# Fitting a helical minibinder to a Janibacter LuxR family regulator

A binder at this site has to cover hydrophobic side chains while accommodating the charges that surround them. The target, a LuxR family transcriptional regulator from Janibacter, offers a mostly helical surface of leucine, valine and alanine, bordered by arginines, aspartates and short loops. Each outcome here, like each structure, reflects how a computational model saw the interface, and none was measured at the bench.

Target sequence: MRDQPIRVLLVDDDPLVRSGVRLMLEASADLLVVGDVGSGEEAVPAVQAHRPDVVLMDYRMGELNGIQAIAELRRLDRPPRVVLLTTFDLGDLPLQAVRAGADGFLLKTAGPDEIAQAVRDAAAGHAPMSPASARHVLTHVRSDVADGRRAEAVQRVEVLSDREREVCVLMARGATTASAAAELFVSESTVKTHLRSAEAKLRVGSRAELAILVDRAGLV

Starting binder: SSERERREREKQRELYRELAELVDKFDDLEEENGDDDDDEDDAELVFAIIEAYRKYERQMRELQ

This is the structural model for those sequences.
């Protein structure tokens, strides 16, 4: 429940864009445009002066582009939410925007209701973005998650003794305790002891979890 | 200082786990739906993943 309007700052070097977006936002009583500036260099002083909740920022602005301006805004004590506006042809831009800390990404061809809703979504902590841009970012995020899981698994298996590691590798490949014992020239009781110790060290609750971890660590 | 680093690393691991769970949920939905395109449910989950990723990335920068 919001008693005050969402305070918006516009940053775009085209005065027609600034006027047009202002008109679109002013149609909504819950939105207030508290200022507008024509360059990325003016963004930080304007944020400090107006203390907006949301900044709508053009990507292409002279010397300091919108990505660089986001990085500067993020260093403030109370950084605003930032939604980037762009003409089209995104390439890596949505990923770069997300990594720099942008809270959303829209095309300038967006209609008035879409722009107003993106401002509300960003103020609420959501990430307004077209489905195509979102899928591009998701592909990279999935790769980062996979890499992080690999690094964590590698670190976790370092606690294993050489024998525990050998047992875990054989079990992850589908060996029985009998076949692992035969291959390692030890008793089945010894294999079970190593396996129990490894499961305790790794904090796994099943052989399936063990196999997943060993595979992630690159041991199989 | 060592205590602060331990707390920040724990927070980073929590954010990573939340992110990874969302990605797993998305992967499970795509596997079940196959070639069907239920954009509204997928879009909400994708936006949740992006938000979790932004929180995780922000925490990573704070550890520098």
């Amino acid at each position: 429940m919001r008693d005050q309007p969402i305070r918006v700052l516009l940053v775009d070097d085209d005065p027609l864009v600034r006027s047009g977006v202002r008109l679109m936002l002013e149609a909504s009583a819950d939105l207030l445009v508290v200022g507008d500036v024509g360059s990325g260099e003016e963004a930080v002083p304007a944020v400090q002066a107006h203390r907006p909740d949301v900044v709508l920022m053009d990507y292409r602005m002279g010397e300091l582009n919108g990505i660089q301006a986001i990085a500067e805004l993020r260093r403030l004590d109370r950084p605003p939410r930032v939604v980037l506006l762009t003409t089209f042809d995104l390439g890596d831009l949505p990923l770069q925007a997300v990594r720099a800390g942008a809270d959303g990404f829209l095309l300038k061809t967006a209609g008035p209701d879409e722009i107003a809703q993106a401002v509300r979504d960003a103020a609420a902590g959501h990430a307004p973005m077209s489905p195509a841009s979102a899928r591009h970012v998701l592909t990279h995020v999935r790769s980062d998650v996979a890499d992080g899981r690999r690094a964590e698994a590698v670190q976790r298996v370092e606690v294993l003794s050489d024998r525990e590691r050998e047992v875990c590798v054989l079990m992850a490949r589908g060996a029985t305790t009998a076949s692992a014992a035969a291959e390692l020239f030890v008793s089945e009781s010894t294999v079970k002891t190593h396996l129990r110790s490894a499961e305790a060290k790794l904090r796994v609750g099943s052989r399936a979890e063990l196999a997943i971890l060993v595979d992630r660590a690159g041991l199989v | 200082s060592s205590e602060r680093e331990r707390r920040e690393r724990e927070k980073q691991r929590e954010l990573y786990r939340e992110l990874a769970e969302l990605v797993d949920k998305f992967d499970d939905l795509e596997e079940e739906n196959g070639d069907d395109d239920d954009d509204e449910d997928d879009a909400e989950l994708v936006f949740a993943i992006i938000e979790a990723y932004r929180k995780y990335e922000r925490q990573m920068r704070e550890l520098q």

The binder had 64 residues, so every residue named here with a higher number belongs to the target. Its two helices were joined by an acidic loop. Helix 1 lay against the target's Leu138, Val141 and Val145 and formed salt bridges with Arg142 and Arg149, while helix 2 ran from Ala134 toward Val98 and Arg99. A script chose the substitutions, making each variant from the running best.

## Helix 2 along the Arg99 and Asp103 edge

In the E57L variant, the predicted bond with the target was stronger than in the starting design. The binder's Glu57 had sat near the like charge of target Asp144, whereas leucine packed against Arg99. The substitution probably both relieved a repulsion and covered the aliphatic part of the arginine. This variant became the running best.

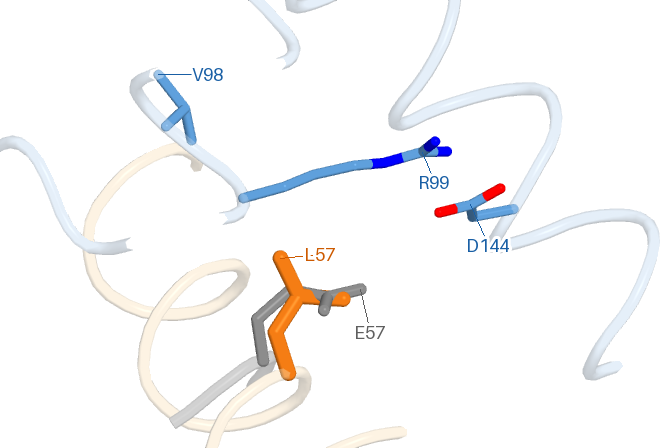
E57L beside target Val98, Arg99 and Asp144, with the old side chain gray, the new one orange and target residues blue. The close-ups each come from a single predicted structure, whose polar contacts are dashed; the description keeps to bonds found in a majority of the models.

With I49F and R54Q together, the running best remained the better predicted binder. Phe49 reached target Val141 as well as Leu138, but Gln54 traded the salt bridge to Asp103 for a hydrogen bond to the Ala102 backbone. The binder's Tyr53 also lost its hold on Asp144. Those polar losses may have outweighed the added packing, though neither substitution could be blamed alone.

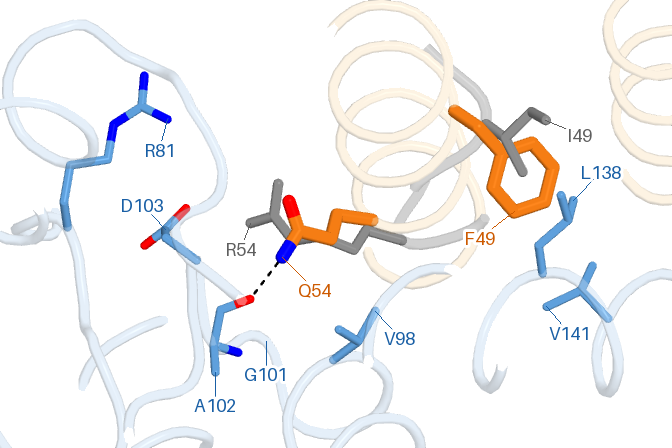
R54Q and I49F, with target Ala102, Asp103, Leu138 and Val141.

The variant carrying F26R and L57P performed far worse than the running best in the prediction. The model could not place it reliably, so there were no new contacts to read. Arginine replaced a ring that had rested on target Leu138, and proline, which tends to break helices, replaced the leucine on Arg99. Either could have been disruptive.

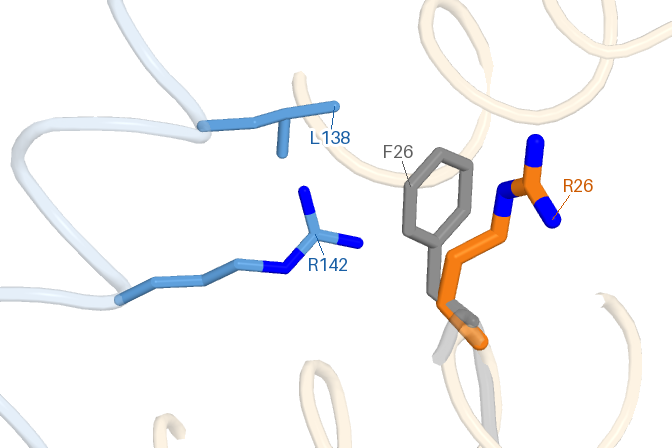
F26R, with target Leu138 and Arg142.

I read D27N with R54D as a large loss for predicted binding. Here too the binding mode was uncertain. Asp27 had paired with target Arg142, and Arg54 with target Asp103. The substitutions neutralized the first binder charge and reversed the second, which in the earlier pose would have put like charges side by side.

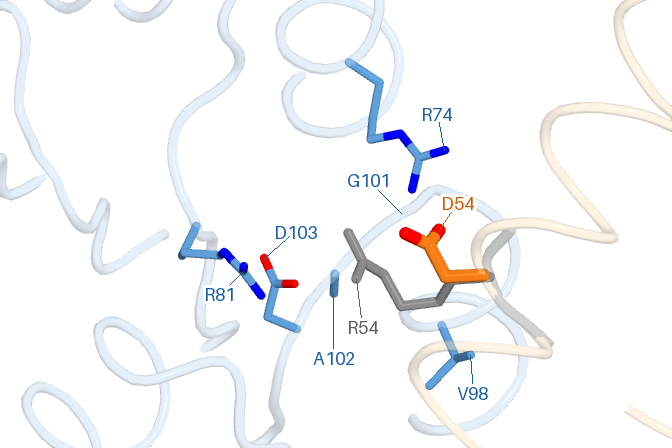
R54D laid onto the earlier design's pose, with target Arg74, Arg81 and Asp103.

R54K alone kept predicted binding about steady. Lysine preserved the salt bridge to target Asp103 and packed against Gly101, although it lay near the positive charges of Arg81, as arginine had, and of Arg74. Either basic side chain seemed to serve, and the running best stayed as it was.

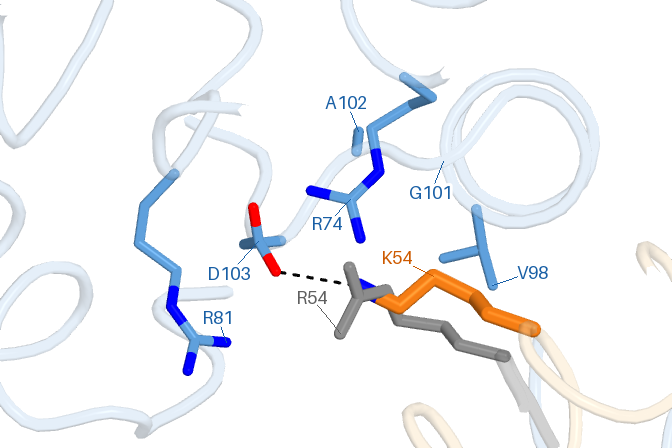
R54K, with target Arg74, Arg81, Gly101 and Asp103.

L57I with R58M was predicted to leave binding essentially unchanged. Isoleucine only grazed target Arg99, where leucine had packed, while Met58 replaced a like-charge approach to Arg74 with packing against it. A small loss may have offset a small gain. Neither substitution was kept.

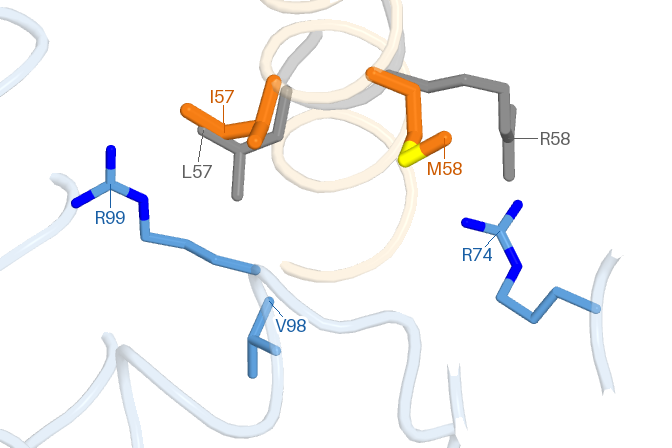
R58M and L57I, with target Arg74, Val98 and Arg99.

## Leu138 and the contacts at Arg74 and Asp144

With V46A and R61E, the modelled interaction was weaker than in the running best. Glu61 turned a repulsion with target Arg74 into a salt bridge, but gave up the hydrogen bond that Arg61 had made to the Arg99 backbone. Ala46 scarcely reached Leu138, which valine had covered. I suspected the thinner packing, though the pairing left that unproven.

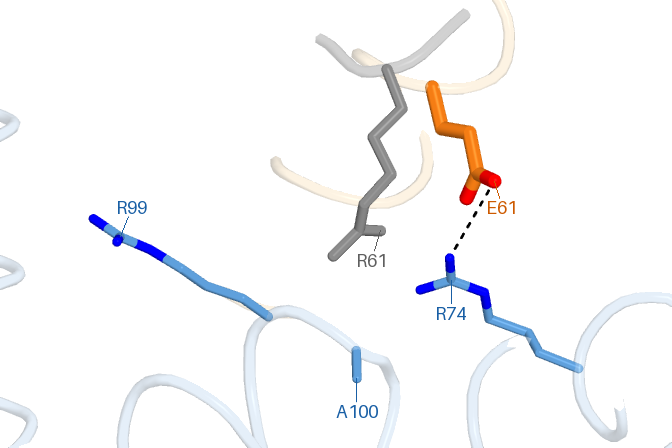
R61E, with target Arg74, Arg99 and Ala100.

Once F26L and R54K were combined, the running best was outperformed in the model, and both were carried forward. Lys54 kept the bridge to target Asp103, packed against Val98 and Gly101, and hydrogen-bonded to the Ala102 backbone. Since R54K alone had made little difference, the gain pointed to F26L, at least alongside lysine. Leucine and phenylalanine both packed on Leu138, so the contacts did not explain the preference.

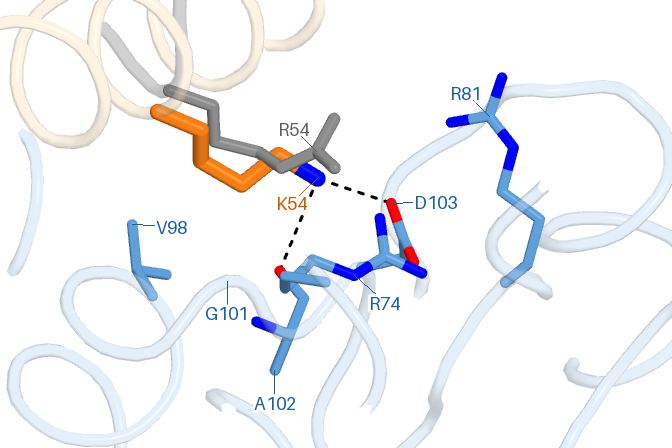
R54K, with target Val98, Gly101, Ala102 and Asp103.

The Y53F and L57Y variant was predicted to perform worse than the running best. Phe53 gained packing against target Leu95, Arg99 and His140, but without a hydroxyl it lost the hydrogen bond to Asp144. Tyr57 lay on Arg99, as leucine had. The missing hydrogen bond was a plausible cost, as was the added bulk at 57.

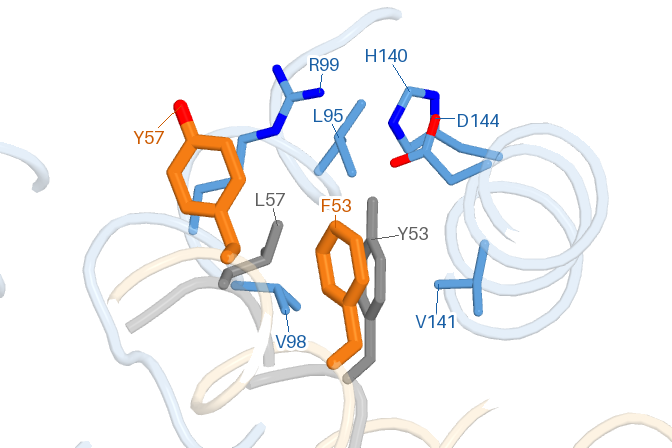
Y53F and L57Y, with target Leu95, Arg99, His140 and Asp144.

Taken together, L26N, V46I and L57A were a large computed loss for binding. Ile46 still packed against target Leu138, but polar Asn26 left that residue and merely brushed Arg142, and Ala57 hardly reached Arg99. New contacts between the binder's Tyr53 and Arg99 apparently could not make up for removing both leucines.

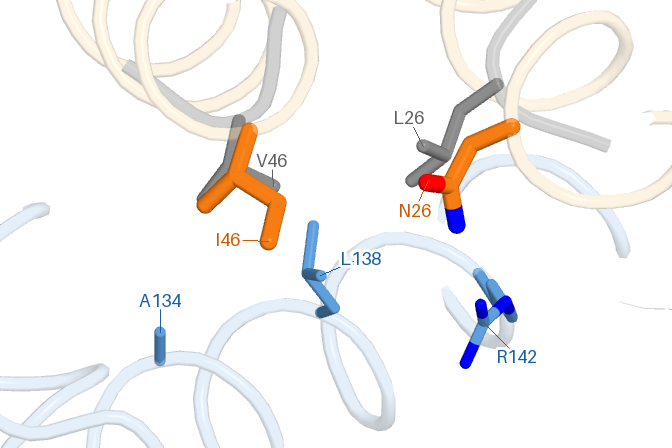
V46I and L26N, with target Ala134, Leu138 and Arg142.

## The arginine rim

E30Y with F47V lowered predicted binding. Tyr30 hydrogen-bonded to target Arg135 in place of the glutamate's salt bridge to Arg142. Phe47 had lain across the target loop from Gly125 to Ala127, while valine found no lasting contact. Losing either the ion pair or the loop contact could have accounted for the result.

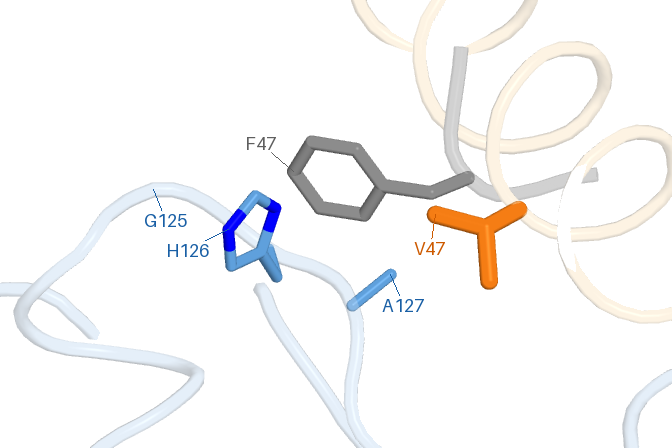
F47V, with target Gly125, His126 and Ala127.

The combination of D42Q, V46L and R58Q was predicted to strengthen binding, and it became the running best. Gln42 hydrogen-bonded to target Arg135, where aspartate had made no consistent contact. Leu46 extended valine's packing on Leu138 to Ala134 and Arg135, and Gln58 removed a positive charge from beside Arg74. The binder's Glu30 and Asp37 also formed salt bridges with Arg135. These changes all made chemical sense, but their shares could not be separated.

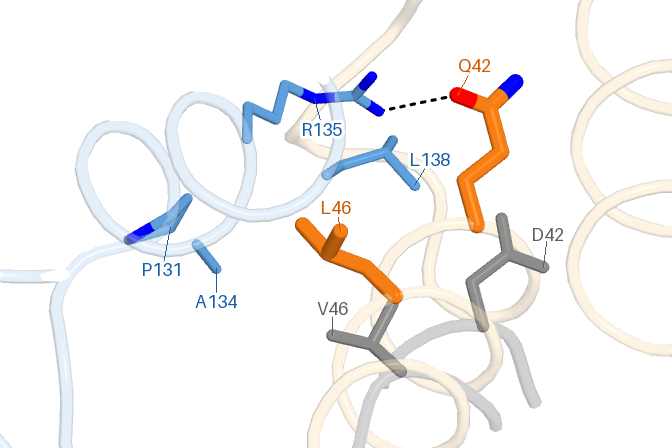
V46L and D42Q, with target Pro131, Ala134, Arg135 and Leu138.

In the A20S variant, the predicted interaction was about as strong as in the running best. Alanine had only skimmed target Val145 and Arg149, and serine added a hydrogen bond to Arg149. Such a bond may gain little over one made with water. Ala20 was retained.

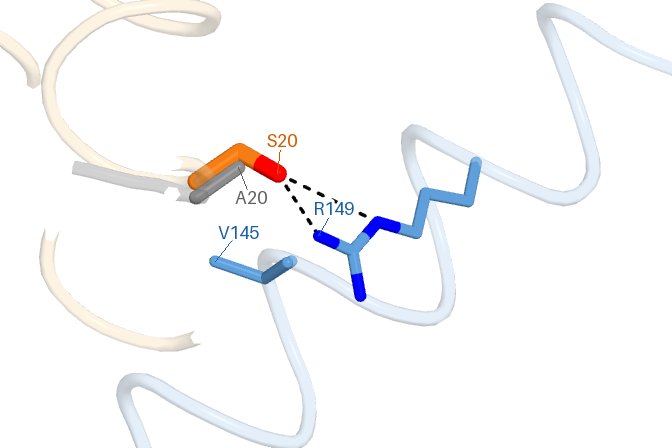
A20S, with target Val145 and Arg149.

## The His126 loop and the Val141 face

With D35P and E51I, the model ranked the variant above the running best, and both were kept. The contacts did not explain this. Pro35 gave up a salt bridge to target Arg135, and Ile51 exchanged a hydrogen bond to the Ala127 backbone for glancing contact with Gly125 and His126. Proline may have stiffened the binder's loop, but that is conjecture.

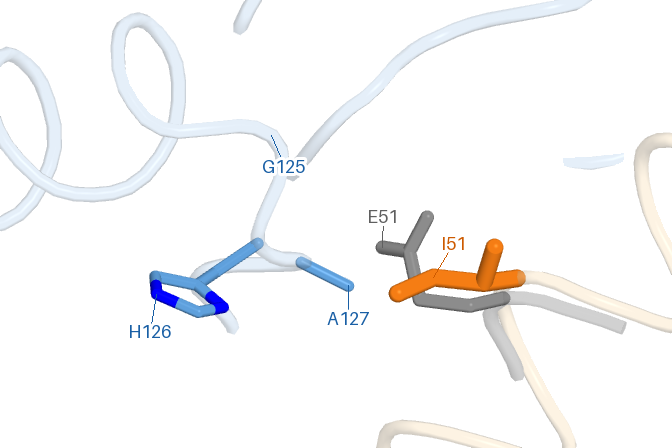
E51I, with target Gly125, His126 and Ala127.

The variant with F47N and R61E performed better than the running best in the prediction and took its place. Phe47 had packed on target Ala127, whereas asparagine packed on both His126 and Ala127 and hydrogen-bonded to the Ala127 backbone. Glu61 again exchanged the Arg99 backbone bond for a salt bridge with Arg74, and the binder's Gln58 now packed against Arg74 too. R61E had thus appeared in both a loss and a gain, so its own contribution remained uncertain.

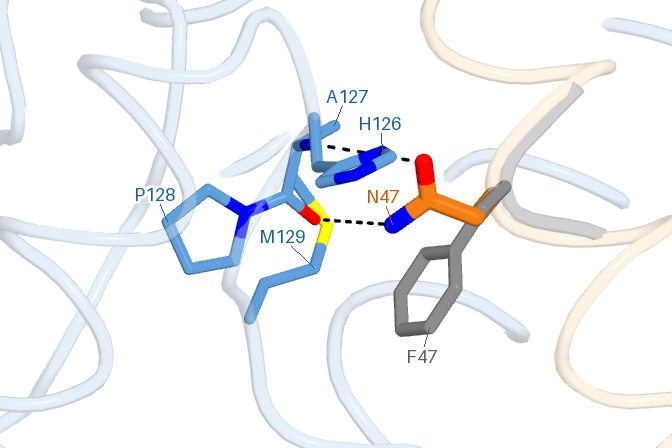
F47N, with target His126, Ala127, Pro128 and Met129.

L26V, D27Q and Y53W together amounted to a large loss for predicted binding. Val26 still met target Leu138, but the binder's Ile49 no longer did, and Gln27 gave up the salt bridge to Arg142. Trp53 spread onto Leu95, Val98, Arg99 and His140 while losing the hydrogen bond to Asp144. As with Phe53, broader aromatic contact did not rescue a variant lacking that bond.

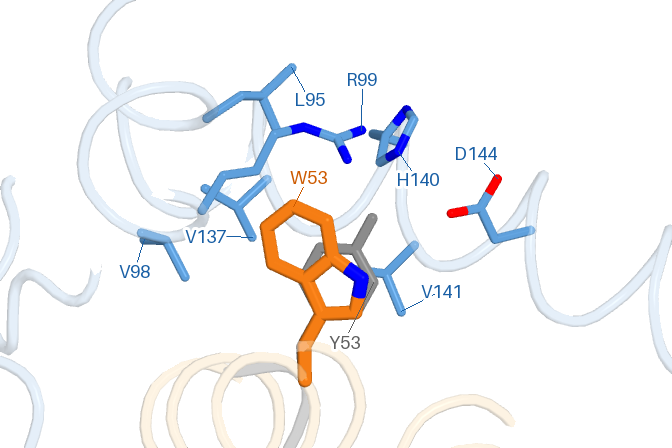
Y53W, with target Leu95, Val98, Arg99, His140 and Asp144.

## What this surface asks of a binder

The overall best was the variant that introduced F47N and R61E, which also carried F26L, D35P, D42Q, V46L, E51I, R54K, L57L's parent change E57L, and R58Q. It was predicted to bind far better than the starting design, with a confidently modelled interface.

Final binder: SSERERREREKQRELYRELAELVDKLDDLEEENGPDDDDEDQAELLNAIIIAYKKYLQQMEELQ

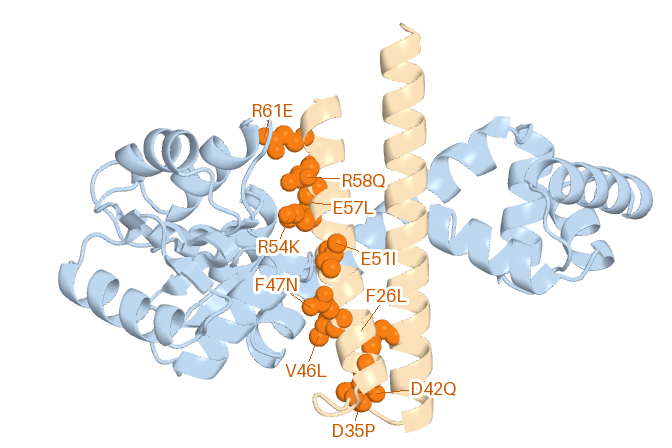
The final complex, with the target pale blue, the binder pale orange and side chains that differ from the start as orange spheres.

The predictions favored an aliphatic core, with binder Leu26, Leu46 and Ile49 around target Leu138, Ile50 on Val137, and Leu57 on Arg99. Tyr16 and Leu19 covered Val145 but were never varied. Position 53 appeared to suit tyrosine, which packed on Val141 while hydrogen-bonding to Asp144, and Asn47 suited the exposed backbone of Ala127.

Around that core, the predictions favored complementary charge: Asp24, Asp27, Glu30 and Asp37 facing target Arg149, Arg142 and Arg135, and lysine or arginine at 54 facing Asp103. Near Arg74, the best design carried neutral Gln58 and acidic Glu61.

The clearest thing to avoid was an acid at 57, beside target Asp144. Because the other warnings came from combined substitutions, they are less certain. The predictions leaned against polar or charged residues at 26, alanine at 46 or 57, proline within helix 2, losing the charge at 27 or 54, and trading the Tyr53 hydroxyl for more hydrophobic contact.